Q: The target is Spiroplasmavirus-related protein, with this sequence: MKKQTKLYKQRLEYLVNVIHQCLPAKISLFMLRKAIKLYLNHNIIDISVMEEQHFKLLVEQVKNCMLNIESESEK

The starting nanobody is: EVQLVESGGGLVQTGGSLRLSCTASGSISSFLLMGWYRQVPGTQYELVAGIYLQVLTNYEDSVKGRFTISRDNAKNTLYLQMNSLKPEDTGMYYCAGKSLSRPRRSWGQGTQVTVSS

Co-folded model of the target and the binder:
């Protein structure tokens, strides 16, 4: 659907910015955007067709996952 | 659940090299983050090297230029090449990964690295 292309770009940029805040500052937005696209494709995640609630949940899951890689706590 | 198994640790002299391997029971592409952590007993776990989004790498400052993280998707294996080893690198090294479907990291059992003077 043609509307999904615009929504895809909006959601991708949002996700890029959220993840960028969780990463070391030296990683460029260009490289990060490319990496996020590859990850979504490898895992068959289509952010253009998700309902808004599912997309918000995905963003929170990604943010929590990225922040926990630096965690000092042990499981 | 994906299981992680480390190997390649051992005893080496200062200036030596080791290559750690971490083999997964499933696809490593499912991990949003994978990395190598180390711990000296009585200390907290510290991230040594990580791969984010399967392609972006990051290193702790003390290992930059000496350690290299890499992966081989066909073998479902994560590697840590450790060069110019120092006694301060001694510790238990763990492979870990984090996917979107699970809140907890998956951990391997660890492999000991001991660097003698």
């Amino acid at each position: 659907m043609k509307k999904q292309t615009k929504l895809y770009k909006q959601r991708l940029e949002y996700l890029v910015n959220v993840i960028h805040q969780c990463l070391p500052a030296k990683i460029s937005l260009f490289m990060l955007r490319k990496a996020i696209k590859l990850y979504l494709n490898h895992n068959i995640i289509d952010i253009s067709v998700m309902e808004e609630q599912h997309f918000k949940l995905l963003v929170e899951q990604v943010k929590n996952c990225m922040l926990n890689i630096e965690s000092e706590s042990e499981k | 659940e994906v299981q992680l198994v480390e190997s390649g640790g051992g005893l080496v002299q200062t200036g030596g090299s080791l290559r750690l391997s971490c083999t997964a029971s499933g696809s490593i592409s499912s991990f949003l983050l994978m990395g190598w952590y180390r711990q000296v007993p009585g200390t907290q776990y510290e991230l040594v090297a990580g791969i984010y989004l399967q392609v972006l790498t990051n290193y702790e400052d003390s290992v930059k230029g000496r350690f290299t993280i890499s992966r081989d998707n066909a073998k479902n294996t994560l590697y840590l090449q450790m060069n110019s080893l120092k006694p301060e690198d001694t510790g238990m090294y763990y492979c870990a990964g984090k996917s979107l479907s699970r809140p907890r990291r998956s951990w391997g059992q660890g492999t000991q690295v001991t660097v003698s003077s």

A: All structures and outcomes here are computed, so effects on binding are plausible estimates rather than measurements.

Q: Numbering each chain sequentially, what does L33I in the binder's CDR1 do?

A: Predicted affinity rises, making this the best design so far. Leucine lies against the target's C65, M66 and I69, whereas isoleucine keeps only M66. Binder Y45 and L56 gain target K75 and L23, so the benefit may be indirect.

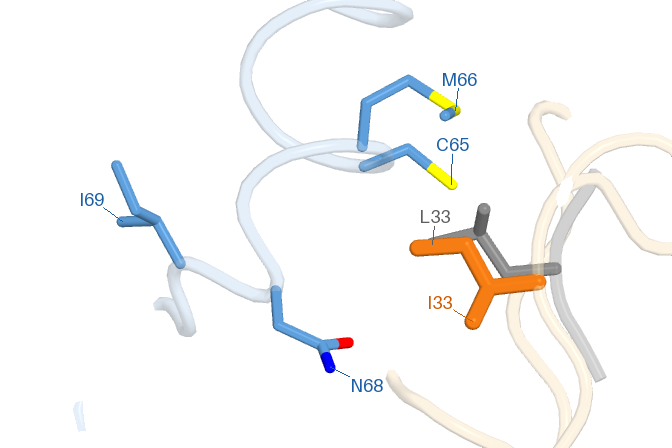
L33I near target C65, M66 and I69, with the old side chain gray, the new one orange and the target blue. Only one of the repeated predictions is pictured each time, with dashes for its possible hydrogen bonds; the description keeps to bonds found in a majority of the models.

Q: What about I33L together with V55T in CDR2?

A: Predicted affinity falls, so I33 and V55 stay. Leucine trades target M66 for I69, and the more polar threonine only grazes target A35, where valine packs. Undoing the previous mutation may be explanation enough.

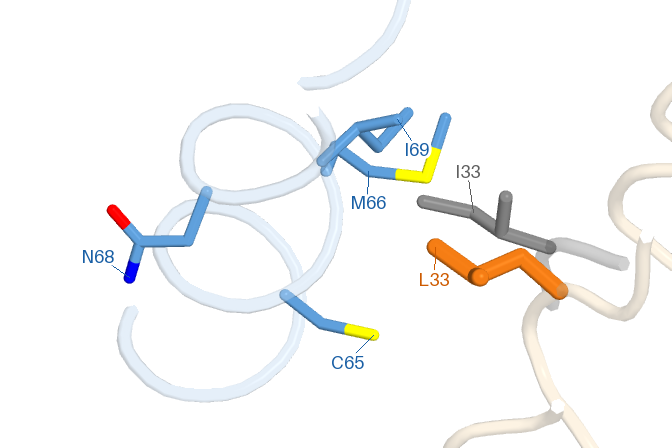
I33L beside target C65, M66 and I69.

Q: And S30N in CDR1 with P103S in CDR3?

A: The pair lowers predicted affinity and is dropped. Serine's backbone hydrogen bond to target Y39 disappears, and asparagine merely brushes Y39 and N43. Neither residue at 103 touches the target steadily, though removing proline could loosen the loop.

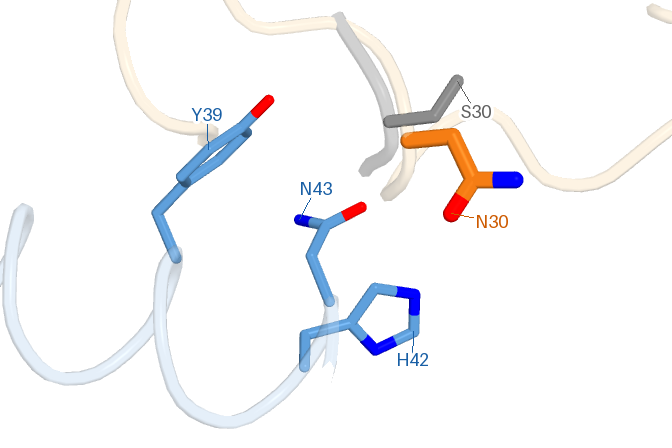
S30N near target Y39, H42 and N43.

Q: How do F31P and I33F, both in CDR1, fare?

A: Predicted affinity rises, and both join the best design so far. Position 31 hardly touches target Y39 either way, while F33 moves from target M66 to I69. The pose shifts, letting binder S30 hydrogen-bond to target N43 and binder Y37 to the I69 backbone. Proline may stiffen the loop, but neither mutation can be credited alone.

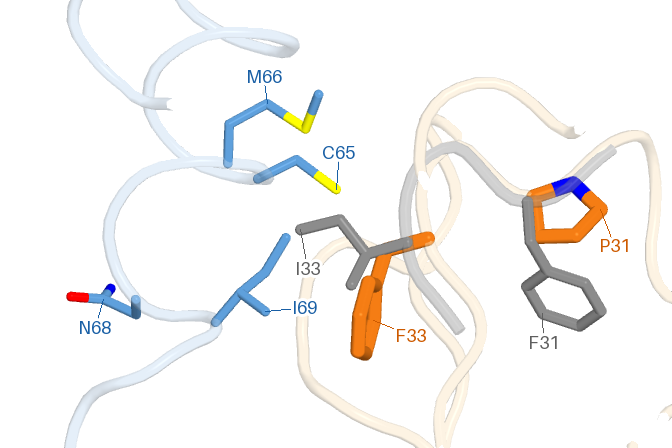
I33F and F31P, with target C65, M66 and I69.

Q: What happens with L56P in CDR2 and L100F in CDR3?

A: Predicted affinity falls sharply, and both leucines stay. L56 normally covers target M31, L32 and A35, and L100 meets target Q61 and V62. The variant has no reliable pose, so a distorted CDR2 or a crowded phenylalanine is only a guess.

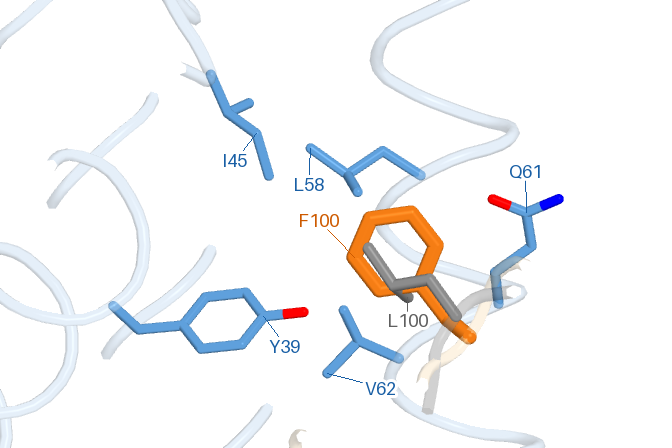
L100F near target L58, Q61 and V62.

Q: And L56F with S99V in CDR3?

A: This lowers predicted affinity and is set aside. F56 swaps target M31 for I27, and V99 loses serine's faint touch on target C65. The pose shifts and the hydrogen bonds from binder S30 to N43 and Y37 to I69 vanish, perhaps to accommodate the ring.

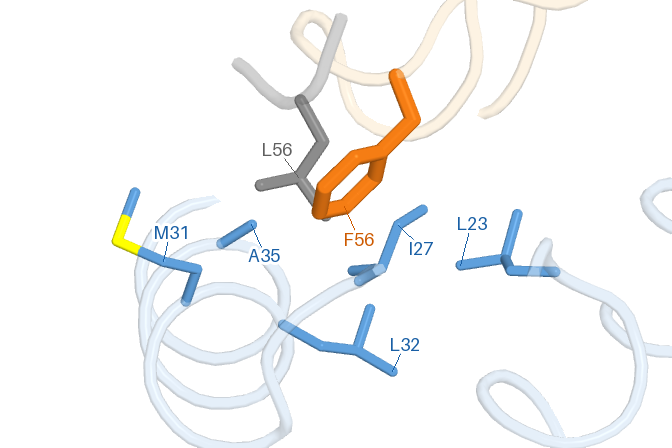
L56F among target I27, M31, L32 and A35.

Q: What does L56I do alone?

A: Predicted affinity is about the same, so L56 remains. Isoleucine also exchanges target M31 for I27 while holding target L32 and A35. This hydrophobic patch seems to accept either isomer.

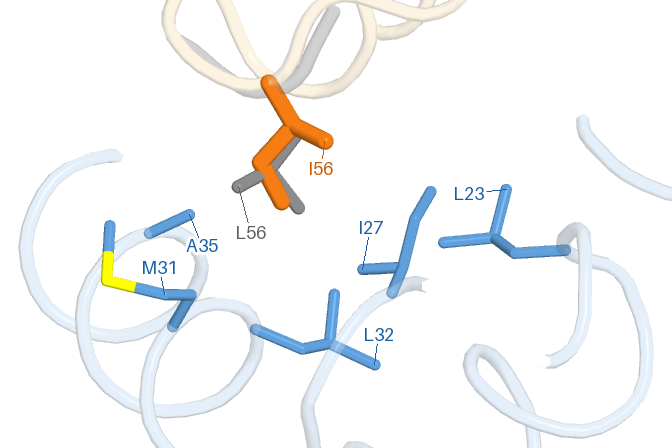
L56I among target I27, M31, L32 and A35.

Q: How about the binder's L32A, in CDR1, with L56P?

A: There is a steep fall in predicted affinity, and neither is kept. Binder L32 sits against target Y39, V62 and C65, a span alanine is probably too short to cover, but no dependable pose emerges. Both variants containing L56P behave this way, casting suspicion on proline without isolating it.

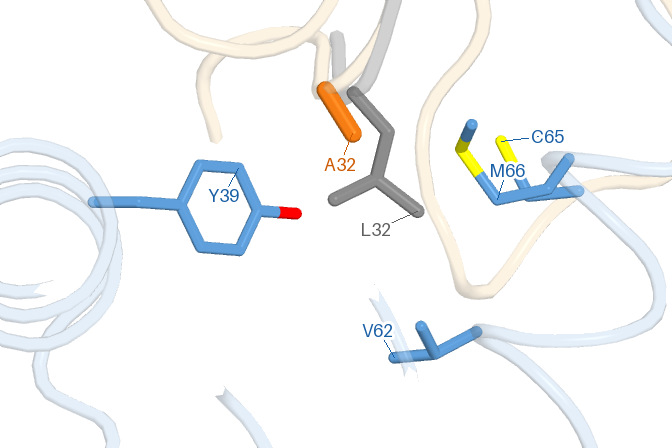
The binder's L32A near target Y39, V62 and C65.

Q: What comes of F33V with V55T?

A: Predicted affinity barely moves, and the best design so far stands. V33 touches target M66 instead of I69, and T55 again loosens contact with target A35. Unless the effects cancel, position 33 does not need a ring.

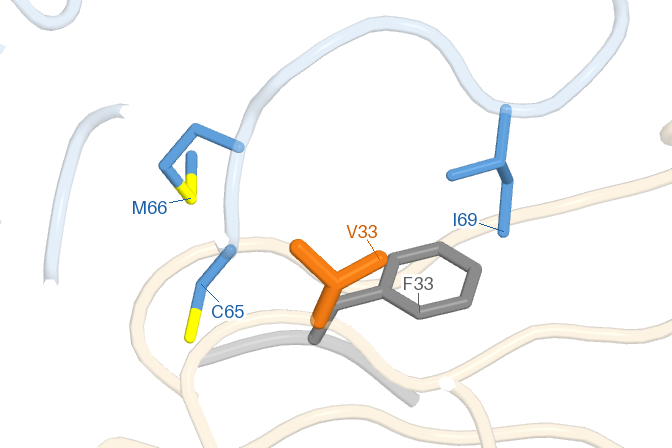
F33V beside target C65, M66 and I69.

Q: And K98H in CDR3?

A: Predicted affinity falls, so lysine stays. Both residues rest against target C65, but only lysine hydrogen-bonds to its backbone. A long, flexible side chain ending in an amine probably suits this helix end, where backbone carbonyls tend to be exposed.

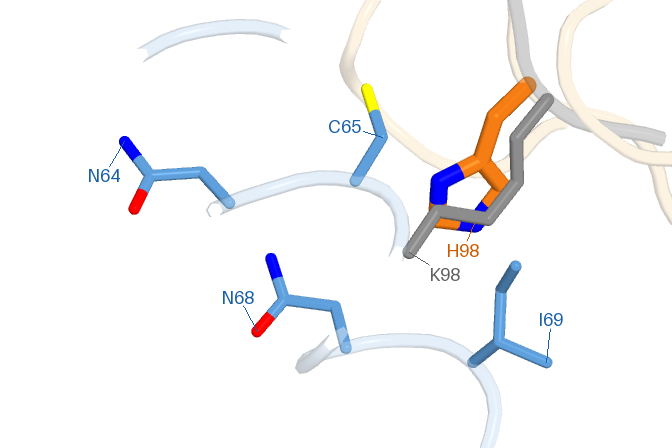
K98H near target N64, C65 and N68.

Q: What about the binder's L32Y with P103V?

A: The variant is discarded after a large fall in predicted affinity. Tyrosine might overfill leucine's place among target Y39, V62 and C65. P103 only skims C65 but may shape CDR3. Without a trustworthy pose, the cause stays open.

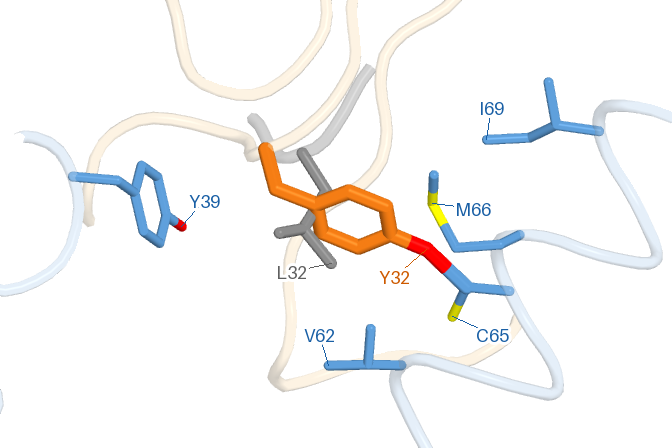
The binder's L32Y near target Y39, V62 and C65.

Q: What does S30A do?

A: It leaves predicted affinity essentially unchanged, and S30 is retained. Alanine keeps the packing and backbone hydrogen bond with target Y39 but cannot hydrogen-bond to target N43. The hydroxyl looks dispensable, although a new bond from binder R105 to the target's S71 backbone could compensate.

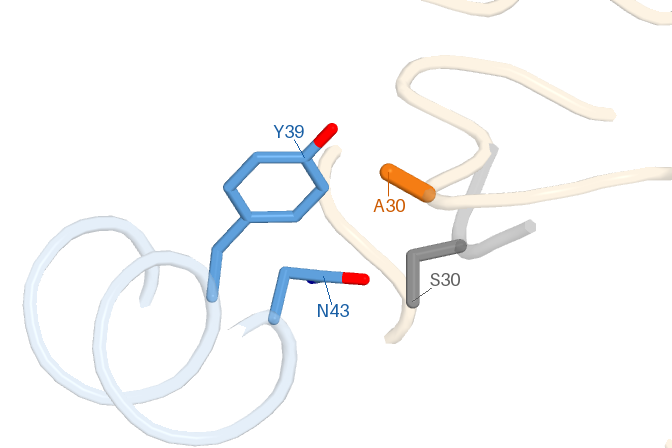
S30A beside target Y39 and N43.

Q: And Y52F in CDR2?

A: Predicted affinity falls, so tyrosine stays. Both rings touch target L23, M66 and I69, so their own contacts don't explain it. Binder S30, L56 and L100 each lose some packing, suggesting that the hydroxyl helps position the binder.

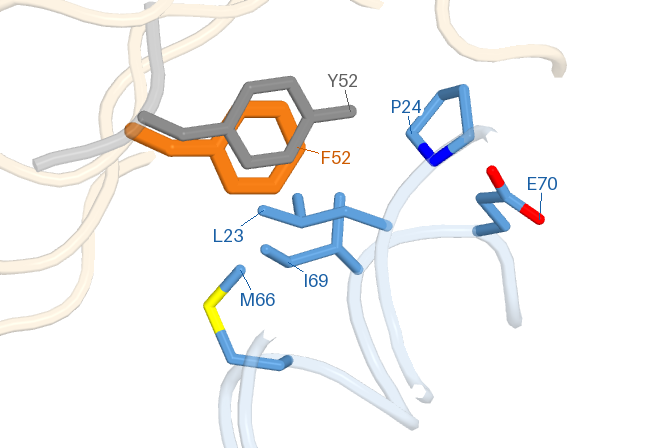
Y52F near target L23, M66, I69 and E70.

Q: How does S30R with F33I fare?

A: With lower predicted affinity, it is not carried forward. R30 keeps the backbone bond to target Y39 but leans on N43 without hydrogen-bonding to it. I33 spreads over target C65, M66 and I69, yet binder Y37 loses its bond to I69. Broader contact at one position need not help overall.

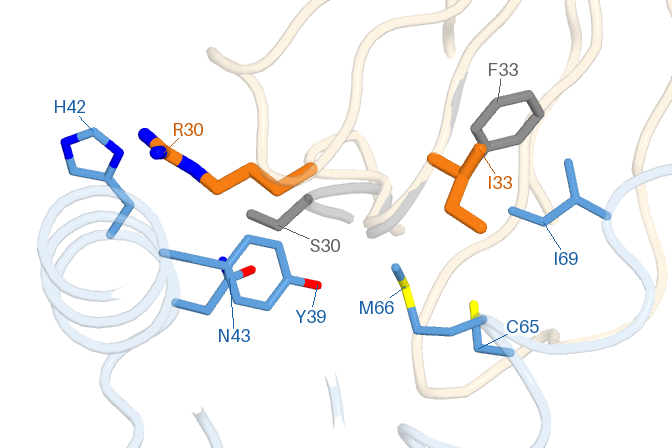
S30R and F33I, with target Y39, N43, C65, M66 and I69.

Q: What about Y52F combined with P103I?

A: Predicted affinity drops heavily, and both are left out. No convincing pose shows whether F52 still meets target L23, M66 and I69. Y52F alone costs less, so replacing P103 probably adds to the loss, perhaps through loop shape.

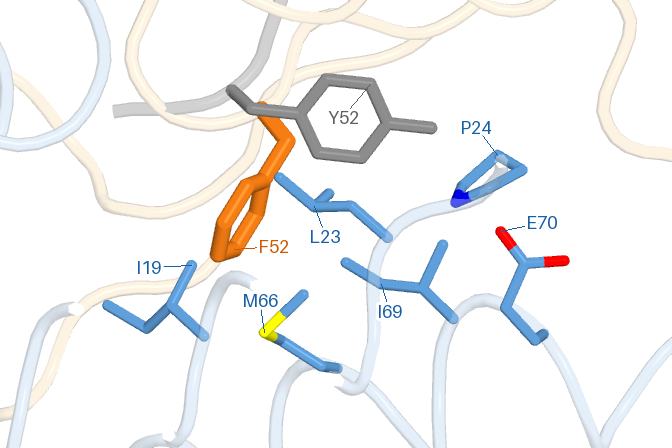
Y52F near target L23, M66 and I69.

Q: And L100I?

A: Predicted affinity holds roughly level, and leucine remains. Isoleucine meets the same target residues, Q61 and V62, as might be expected from its matching size and hydrophobicity.

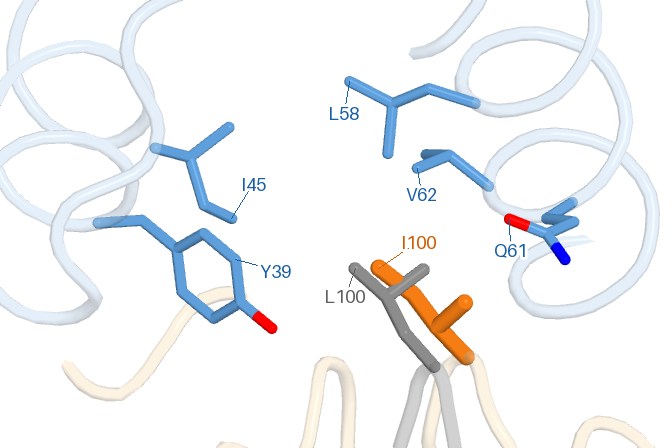
L100I near target L58, Q61 and V62.

Q: What do N58Y in CDR2 and L100V do together?

A: They lower predicted affinity, and neither is adopted. Binder Y58 rests on target P24 just as asparagine does, while V100 keeps target Q61 but loses V62. Valine may be too short, though the tyrosine could also contribute.

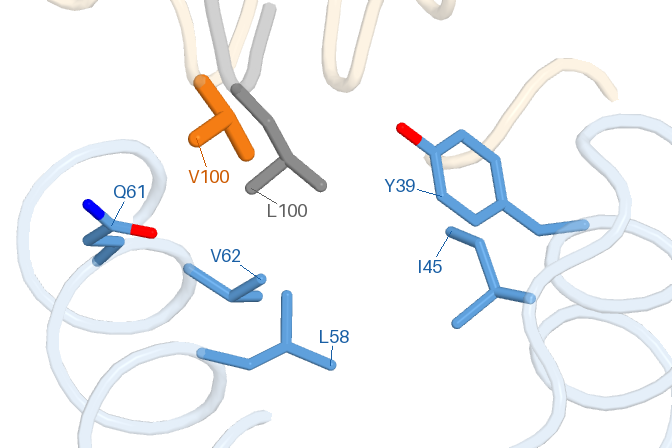
L100V near target L58, Q61 and V62.

Q: What about L53F in CDR2?

A: Predicted affinity rises greatly, giving a new best design so far. Leucine touches target A35 and Y39. Phenylalanine keeps those and reaches target I19, L32, I36, V62 and M66. The ring appears to fill a hydrophobic pocket between helices that leucine leaves partly empty.

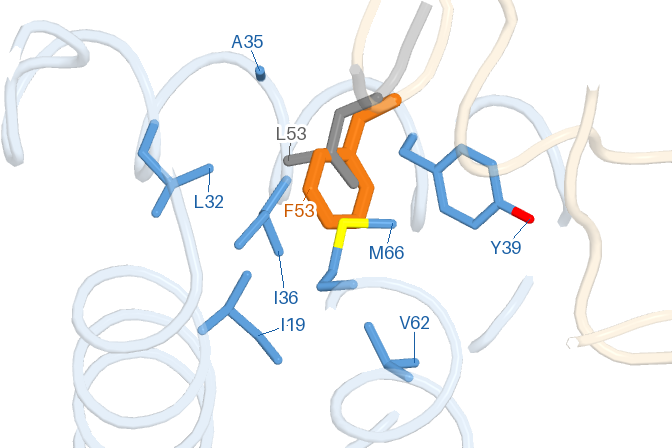
L53F among target I19, L32, A35, I36, Y39, V62 and M66.

Q: And F53L with R104P in CDR3?

A: Predicted affinity falls a long way, so F53 and R104 stay. Leucine gives up target I19, L32 and V62, and binder K98 loses its bond to the target's C65 backbone. Position 104 has no steady contact either way. Losing the ring probably explains much of the fall, though proline may also disturb CDR3.

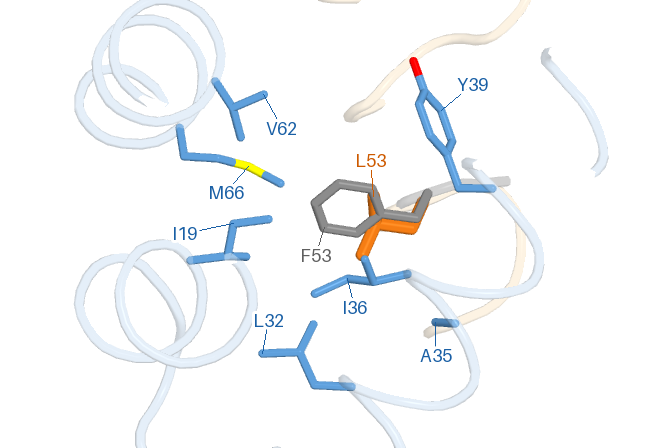
F53L among target I19, L32, A35, I36, Y39, V62 and M66.

Q: Which design is best overall?

A: The one carrying F31P, L33F and L53F relative to the start. Its predicted affinity is far higher, and its modelled interface is moderately confident. Its sequence is: EVQLVESGGGLVQTGGSLRLSCTASGSISSPLFMGWYRQVPGTQYELVAGIYFQVLTNYEDSVKGRFTISRDNAKNTLYLQMNSLKPEDTGMYYCAGKSLSRPRRSWGQGTQVTVSS

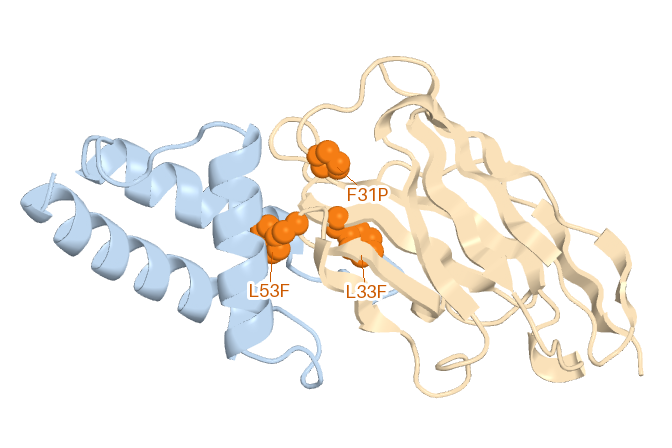
The final complex, with the target pale blue, the binder pale orange and side chains differing from the start as orange spheres.

Q: What does this target want from a binder?

A: Above all, the predictions favor phenylalanine at binder position 53, in the pocket lined by target I19, L32, A35, I36, Y39, V62 and M66. Around it they favor medium-sized aliphatic residues: leucine at 32 against target Y39, V62 and C65, and leucine or isoleucine at 56 and 100, facing target A35 and V62 respectively. Position 33 appears to accept more than one hydrophobic shape near target M66 and I69.

They also favor tyrosine at 52, a small residue at 30 beside target Y39, and lysine at 98, which joins binder Y37 and R105 in hydrogen-bonding to the target backbone between C65 and I69.

The clearest things to avoid are leucine at 53, phenylalanine at 52 and histidine at 98. Proline at 56, a much smaller or larger residue at 32, and replacing P103 also look unfavorable, though these appear only alongside other mutations.